# Editing a nanobody against a DUF3224 protein

The target is a DUF3224 domain-containing protein from Actinomycetes.

Target sequence: MRAESTFAVTAFEPIDYTSPITTGSPVGFAFMDKQFDGALIGRARTQFTSAFDPQTGVGTYVAMESFEGTLDGRRGAFNLAHSATTTGSDRLHPLVVIVPGSGTEELAGLTGTGQIAVHSDGTHRLSLDYELAAPTS

Starting nanobody, numbered sequentially rather than by an antibody scheme: QVQLVESGGGLVQAGGSLRLSCAASGSLSSFGLVGWYRQAPGKQRDFLAVIWIDGGTKYADSVKGRFTISRDNAKNTAYLQMNSLKVEDTAVYYCAAQDKSTIGWDYWGQGTQVTVSS

Predicted starting complex, target first:
């Protein structure tokens, strides 16, 4: 099944964290709140970590995100893991995966993968290819 | 459509100052990072400065102490104050912005020319 949604970041809370190990790019950490509309209607809380060097424009982020609301009219919550790498103006090695076993209520047994894209108007799209628990024989 | 528009470029004598502006068509508070780059003829685009949403900054060694980046969310504008300008600072200057929800430079301006004469 395919689900198409847009989202906006409604809060961004950087955390004052300094890694005890110095590398070529500093590690940052933040919380985000998101609001979803479309096939997903609801809110999310995101843990977002990254290493990004503004001099080169190179970096990677990793996020763990909890969603609460409805998916195609089914109420529940689930976790979404996502990441991407950039070498400047690209988006490489994208990962978007529904964390297996994280679905609740009508979303119990939810699994899948997806993609995140940025539109030219600054809105963000989340596309999910998902499955729910198997029906009868 | 998100747009960044640079202004404040022009001709200036060596030792002079300029203040570049980067006006955003959306809310500047939507961006986790805002940065400035420049590109001289025949060279690659060079990083100059970045300012995070929390006010933290980072500068390239070549401009540290001479250039200052700032942002004013109420005016939807970021700035690059350039002091003690040198002939080698001659370039097209670009602003860039990172959306809060991603990594990398998602939006770029069209550039403004800065020419420093001896």
């Amino acid at each position: 099944m395919r689900a198409e949604s847009t989202f906006a970041v409604t809060a961004f809370e950087p955390i004052d964290y300094t890694s005890p190990i110095t590398t070529g790019s500093p590690v940052g950490f933040a919380f985000m709140d998101k609001q979803f509309d479309g096939a997903l209607i609801g809110r999310a809380r995101t843990q977002f970590t990254s290493a990004f060097d503004p001099q080169t424009g190179v970096g990677t982020y990793v996020a763990m995100e909890s969603f609460e609301g409805t998916l195609d009219g089914r109420r529940g919550a689930f976790n979404l893991a996502h990441s991407a790498t950039t070498t400047g103006s690209d988006r490489l090695h994208p990962l978007v995966v529904i964390v297996p076993g994280s679905g609740t209520e009508e979303l119990a047994g939810l699994t899948g993968t997806g993609q995140i894209a940025v539109h030219s108007d600054g809105t963000h799209r989340l596309s999910l290819d998902y499955e729910l628990a198997a029906p009868t024989s | 459509q998100v747009q960044l528009v640079e202004s404040g470029g022009g001709l200036v004598q060596a030792g002079g100052s300029l203040r570049l502006s980067c006006a955003a068509s959306g809310s500047l508070s939507s961006f986790g990072l805002v940065g400035w780059y420049r590109q001289a003829p025949g060279k690659q685009r060079d990083f100059l400065a970045v300012i995070w949403i929390d006010g933290g900054t980072k500068y390239a060694d070549s401009v540290k102490g001479r250039f200052t980046i700032s942002r004013d969310n109420a005016k939807n504008t970021a700035y690059l104050q350039m002091n003690s300008l040198k002939v080698e600072d001659t370039a097209v200057y670009y602003c860039a912005a990172q959306d809060k929800s991603t990594i990398g430079w998602d939006y770029w301006g069209q550039g403004t020319q800065v020419t420093v004469s001896s």

Every structure and binding outcome described here is computed, not measured.

## CDR3 and the target's strands and loop

What does T102L, in the binder's CDR3, do to the starting design?

Prediction: The variant scores below the starting design, which remains the reference, the best design so far. Binder T102 only grazes target F48, R91 and V118. Leucine adds nonpolar bulk and removes a hydroxyl, but the variant has no reliable placement to show which matters.

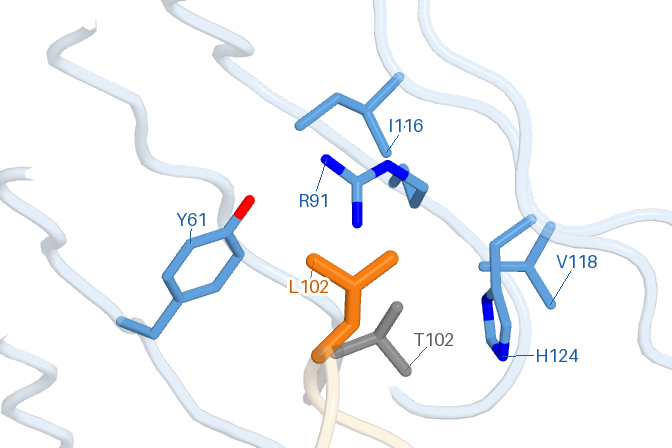
T102L near target Y61, R91 and V118, with the old side chain gray, the new one orange and target residues blue. These views use one predicted model apiece and draw its polar contacts as dashes; the discussion ignores those that don't recur across predictions.

How does the binder respond to G104R?

Prediction: Predicted affinity increases greatly, and this variant becomes the reference. Glycine has only marginal contact with target F52 and T86. Arginine lies against target T86 and S89 and hydrogen-bonds to the backbone of D90, so its length and polar tip probably help by engaging this loop. Binder I103 also gains target F48, while binder K100 loses target V9.

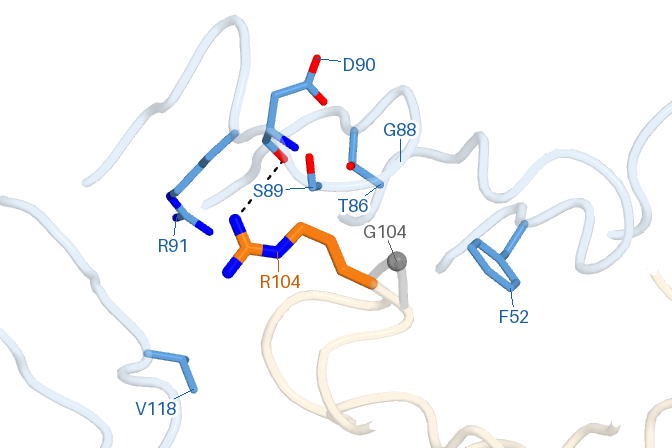
G104R with target F52, T86, S89 and D90.

What follows from I103V, next door in CDR3?

Prediction: A large predicted loss. Binder I103 nestles among target F48, F52, G59, T60, Y61 and T86, a patch rich in aromatic rings. Valine is just one carbon smaller, yet the binder can no longer be placed with confidence, suggesting that filling this patch matters.

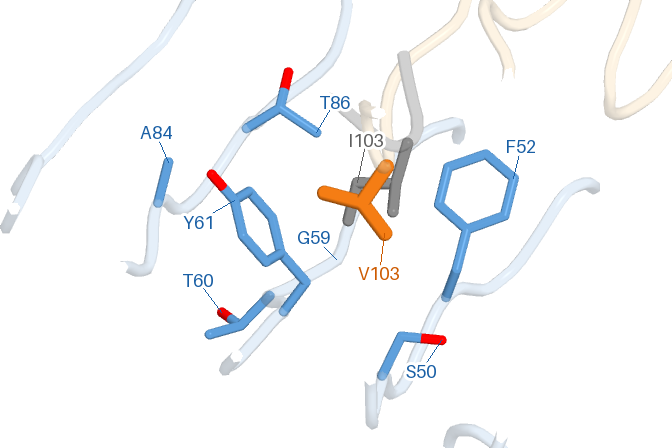
I103V with target F52, G59, T60, Y61 and T86.

## Around target F52 and D53

How does Q98K, near the start of CDR3, fare?

Prediction: It scores far below the reference. Binder Q98 rests against target F52, and the lysine variant finds no dependable binding arrangement. A positive charge may suit this spot less well than a neutral amide.

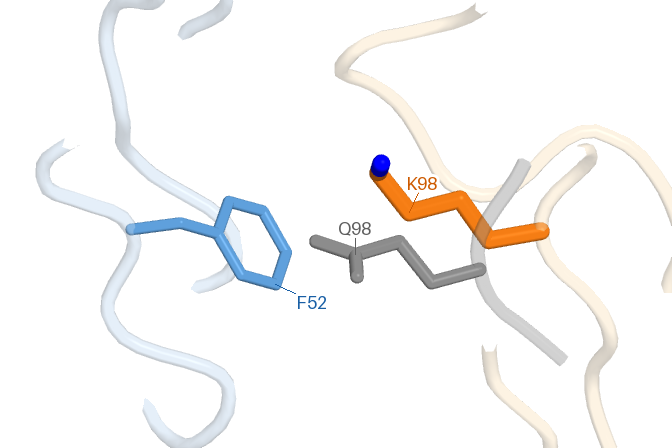
Q98K beside target F52.

In CDR2, what is the effect of K58Y?

Prediction: The variant is expected to be a much weaker binder. Binder K58 forms a salt bridge with target D53, which neutral tyrosine cannot reproduce. Losing that pairing is a plausible cause, although the new complex is too uncertain to inspect.

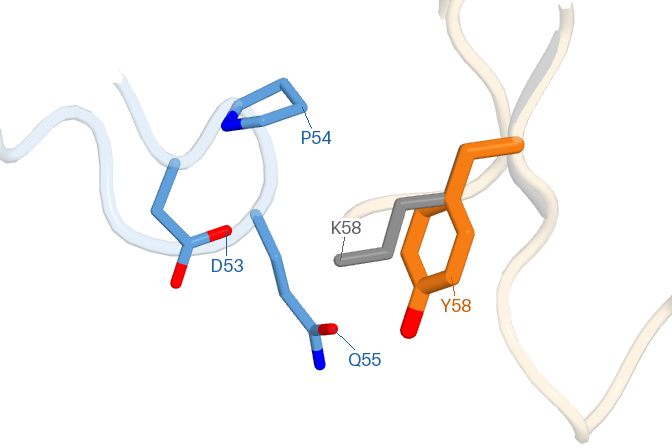
K58Y, overlaid on the reference pose, with target D53, P54 and Q55.

## CDR3 beside target V118

What happens when the binder carries D106P?

Prediction: Predicted affinity decreases sharply, and no trustworthy pose emerges. Binder D106 merely brushes target V118, so its contacts do not explain the result. Proline restricts the backbone and lacks an amide hydrogen, which might distort CDR3.

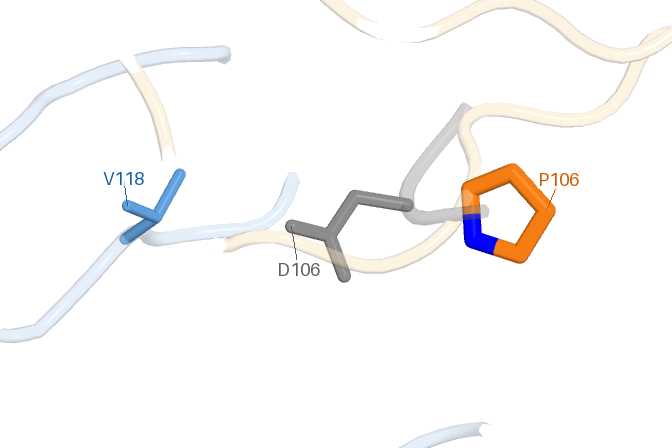
D106P, overlaid on the reference pose, near target V118.

How does an aromatic ring fare in the edit T102Y?

Prediction: The variant scores far below the reference. Binder T102 now sits against target V118, whereas the position of the tyrosine variant is unresolved. Both leucine and tyrosine are larger than threonine, and tyrosine retains a hydroxyl, so limited room is the simplest inference.

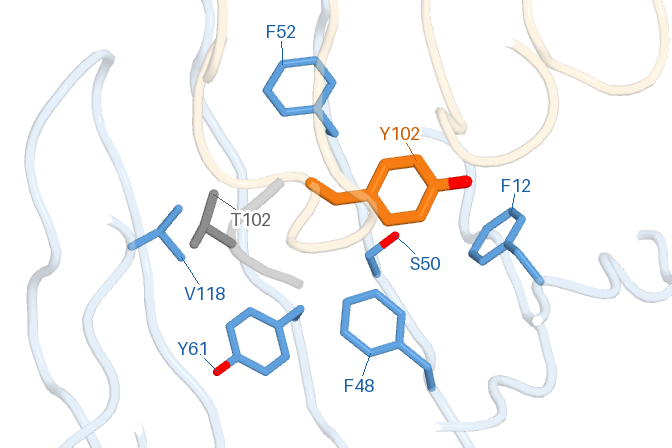
T102Y, overlaid on the reference pose, with target F48, F52, Y61 and V118.

## The target's F12 and F52 rings

What comes of combining I53L in CDR2 with Q98N in CDR3?

Prediction: The pair brings a large predicted loss. In the reference, binder I53 touches target F12 and P14, and binder Q98 touches target F52. One edit moves a branch point and the other shortens an amide side chain. The variant lacks a credible pose, and neither edit can be singled out as the cause.

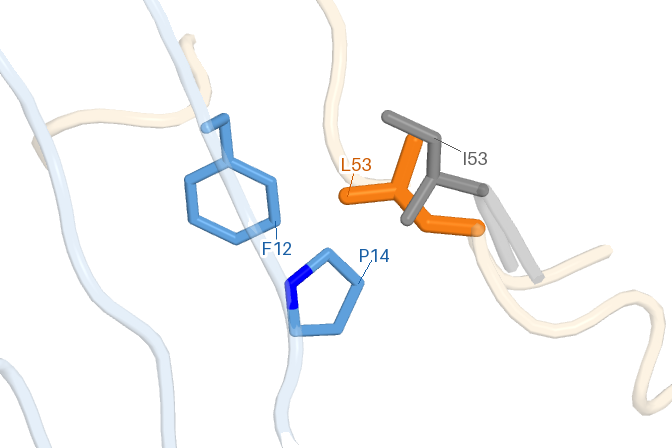
I53L, overlaid on the reference pose, with target F12 and P14.

What does the nonpolar edit Q98V do on its own?

Prediction: Predicted affinity decreases steeply. Valine might seem a natural partner for target F52, but the variant has no well-defined binding mode. Its short, branched side chain may fail to reach the ring as glutamine does.

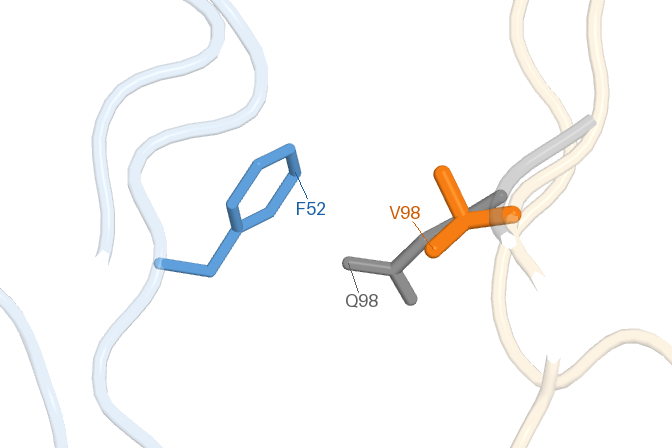
Q98V, overlaid on the reference pose, beside target F52.

And what of Q98W, with a much larger side chain?

Prediction: This variant is also expected to be a far weaker binder. Tryptophan could in principle stack on target F52, but no convincing complex results. Since charged, small nonpolar and bulky aromatic replacements all lose, glutamine's particular length and polarity appear to matter.

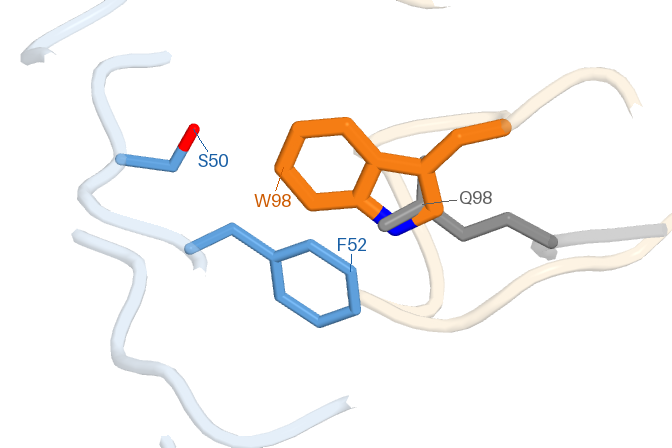
Q98W with target S50 and F52.

## CDR2 at target P54

How does V50A, in CDR2, compare with the reference?

Prediction: It scores above it and becomes the new reference, carrying G104R along. Both valine and alanine contact P54 in a target loop, and binder K58 now reaches that proline too. The smaller side chain may let the loop settle more closely against the binder.

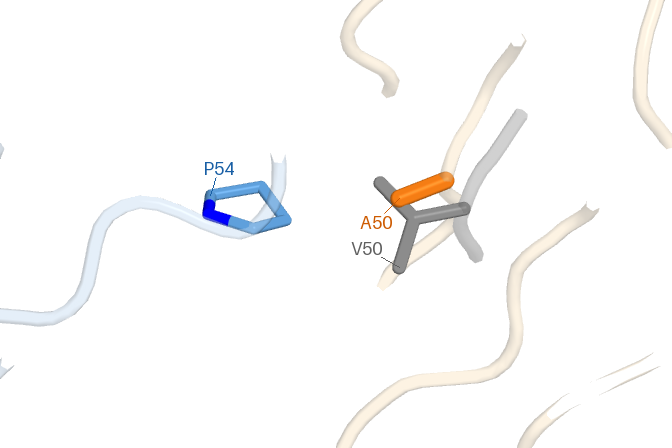
V50A beside target P54.

## CDR3 on the aromatic patch

With A50 in place, what does I103F do?

Prediction: A large predicted loss follows. Phenylalanine keeps most of isoleucine's partners and adds target S50 and A51, but gives up T86. Binder K100 gains target M32. Binder S101 gains target F7 and a backbone hydrogen bond with R91, but loses its hydrogen bond to H124, and binder L33 leaves target P54. The ring seems to unsettle the surrounding fit despite the new contacts.

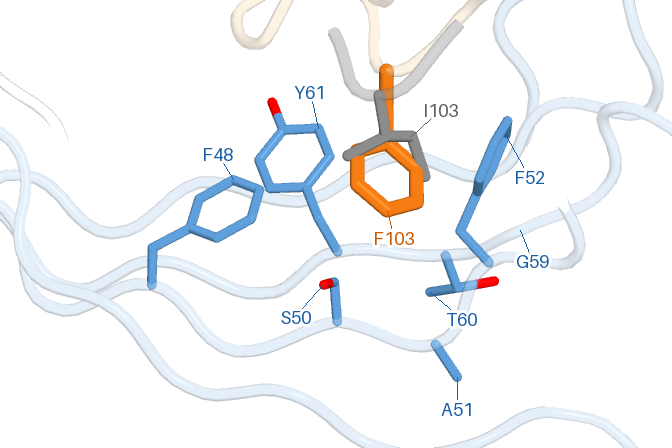
I103F with target F48, S50, A51, F52 and Y61.

How does I103V behave in this newer background?

Prediction: It again scores far below the reference, this time with an interpretable pose. Valine stays on the aromatic patch but misses target T86. Binder R104 loses its hydrogen bond to target D90, and binder L33 loses target P54. New contacts from binder D54, D99 and K100 to target P14, V118 and V9, respectively, do not compensate. Both replacements at 103 forfeit T86, suggesting that isoleucine's shape spans the site best.

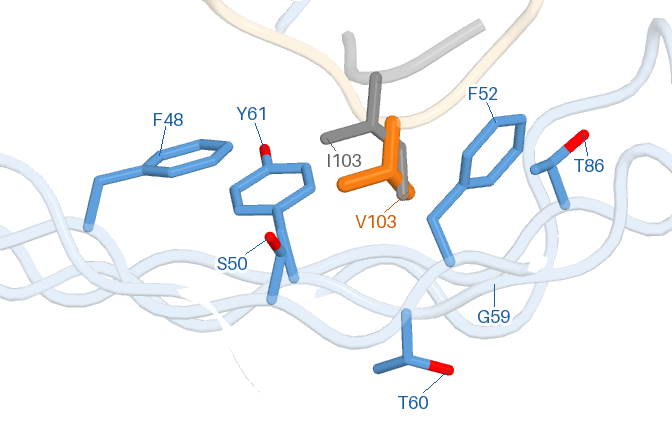
I103V with target F48, F52, Y61 and T86.

## Target H124 and the flanking contacts

What is the result of pairing D99T with W105L in CDR3?

Prediction: Predicted affinity decreases greatly, and the binder shifts on the target. Binder D99 lies against target H124 and hydrogen-bonds to it, while threonine scarcely reaches it. Binder W105 covers target F52 and P54 and hydrogen-bonds to the P54 backbone. Leucine, smaller and without a side-chain donor, keeps only F52. Either edit, or both, could be responsible.

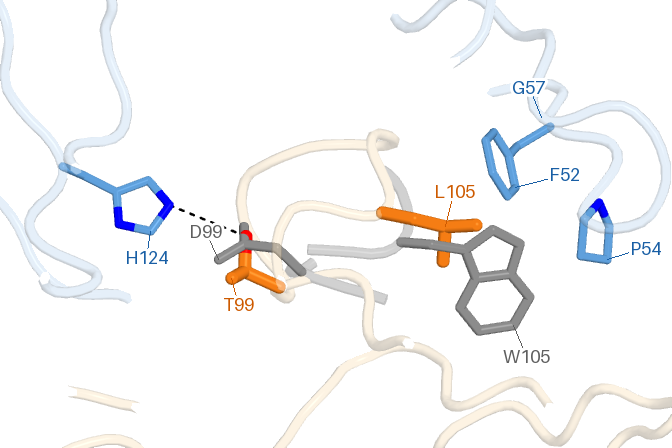
D99T and W105L with target F52, P54 and H124.

What do G32E in CDR1 and S101D in CDR3 do together?

Prediction: The variant is expected to be a stronger binder and becomes the reference. Binder G32 hardly meets target F12, whereas glutamate extends along F12 and P14. Binder S101 hydrogen-bonds to target H124, while aspartate instead rests against F7 and H124 and forms a salt bridge with target K34. Binder L33 loses target P54. Added surface contact and charge pairing could both contribute, but their shares cannot be separated.

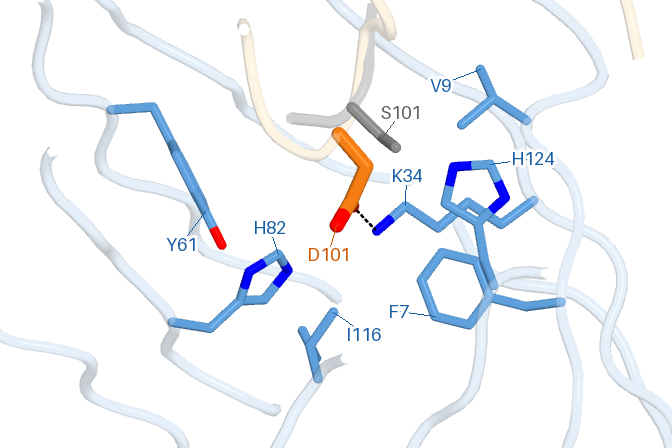
S101D with target F7, K34 and H124.

## The interface as a whole

The best design overall carries G104R, V50A, G32E and S101D. It scores far above the starting nanobody, and its interface is predicted with confidence.

Final sequence: QVQLVESGGGLVQAGGSLRLSCAASGSLSSFELVGWYRQAPGKQRDFLAAIWIDGGTKYADSVKGRFTISRDNAKNTAYLQMNSLKVEDTAVYYCAAQDKDTIRWDYWGQGTQVTVSS

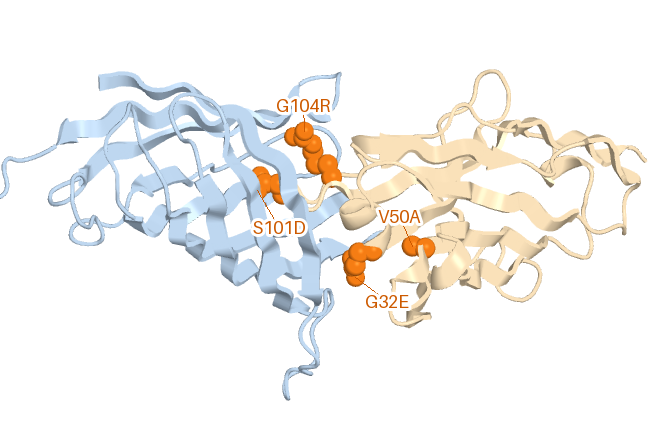
The final complex, with the target pale blue, the binder pale orange and side chains that differ from the start as orange spheres.

The predictions favor a binder that fits closely around target F52 and P54. Isoleucine at binder position 103 spans the aromatic patch and target T86, glutamine at 98 meets target F52, and tryptophan at 105 bridges target F52 and P54. That proline is also held by binder Y37, F47, W52 and K58, with alanine preferred to valine at 50.

Around this core, the predictions favor polar side chains that reach a partner: arginine at 104 for the target D90 backbone and aspartate at 99 for target H124, along with glutamate at 32 for target F12 and P14 and aspartate at 101 for target K34. The evidence for 32 and 101, like that for 99 and 105, comes only from paired edits.

They disfavor bulky residues at 102, valine or phenylalanine at 103, proline at 106, tyrosine at 58 and the replacements tried at 98. Even on this aromatic surface, matching shape appears to count for more than adding hydrophobic bulk.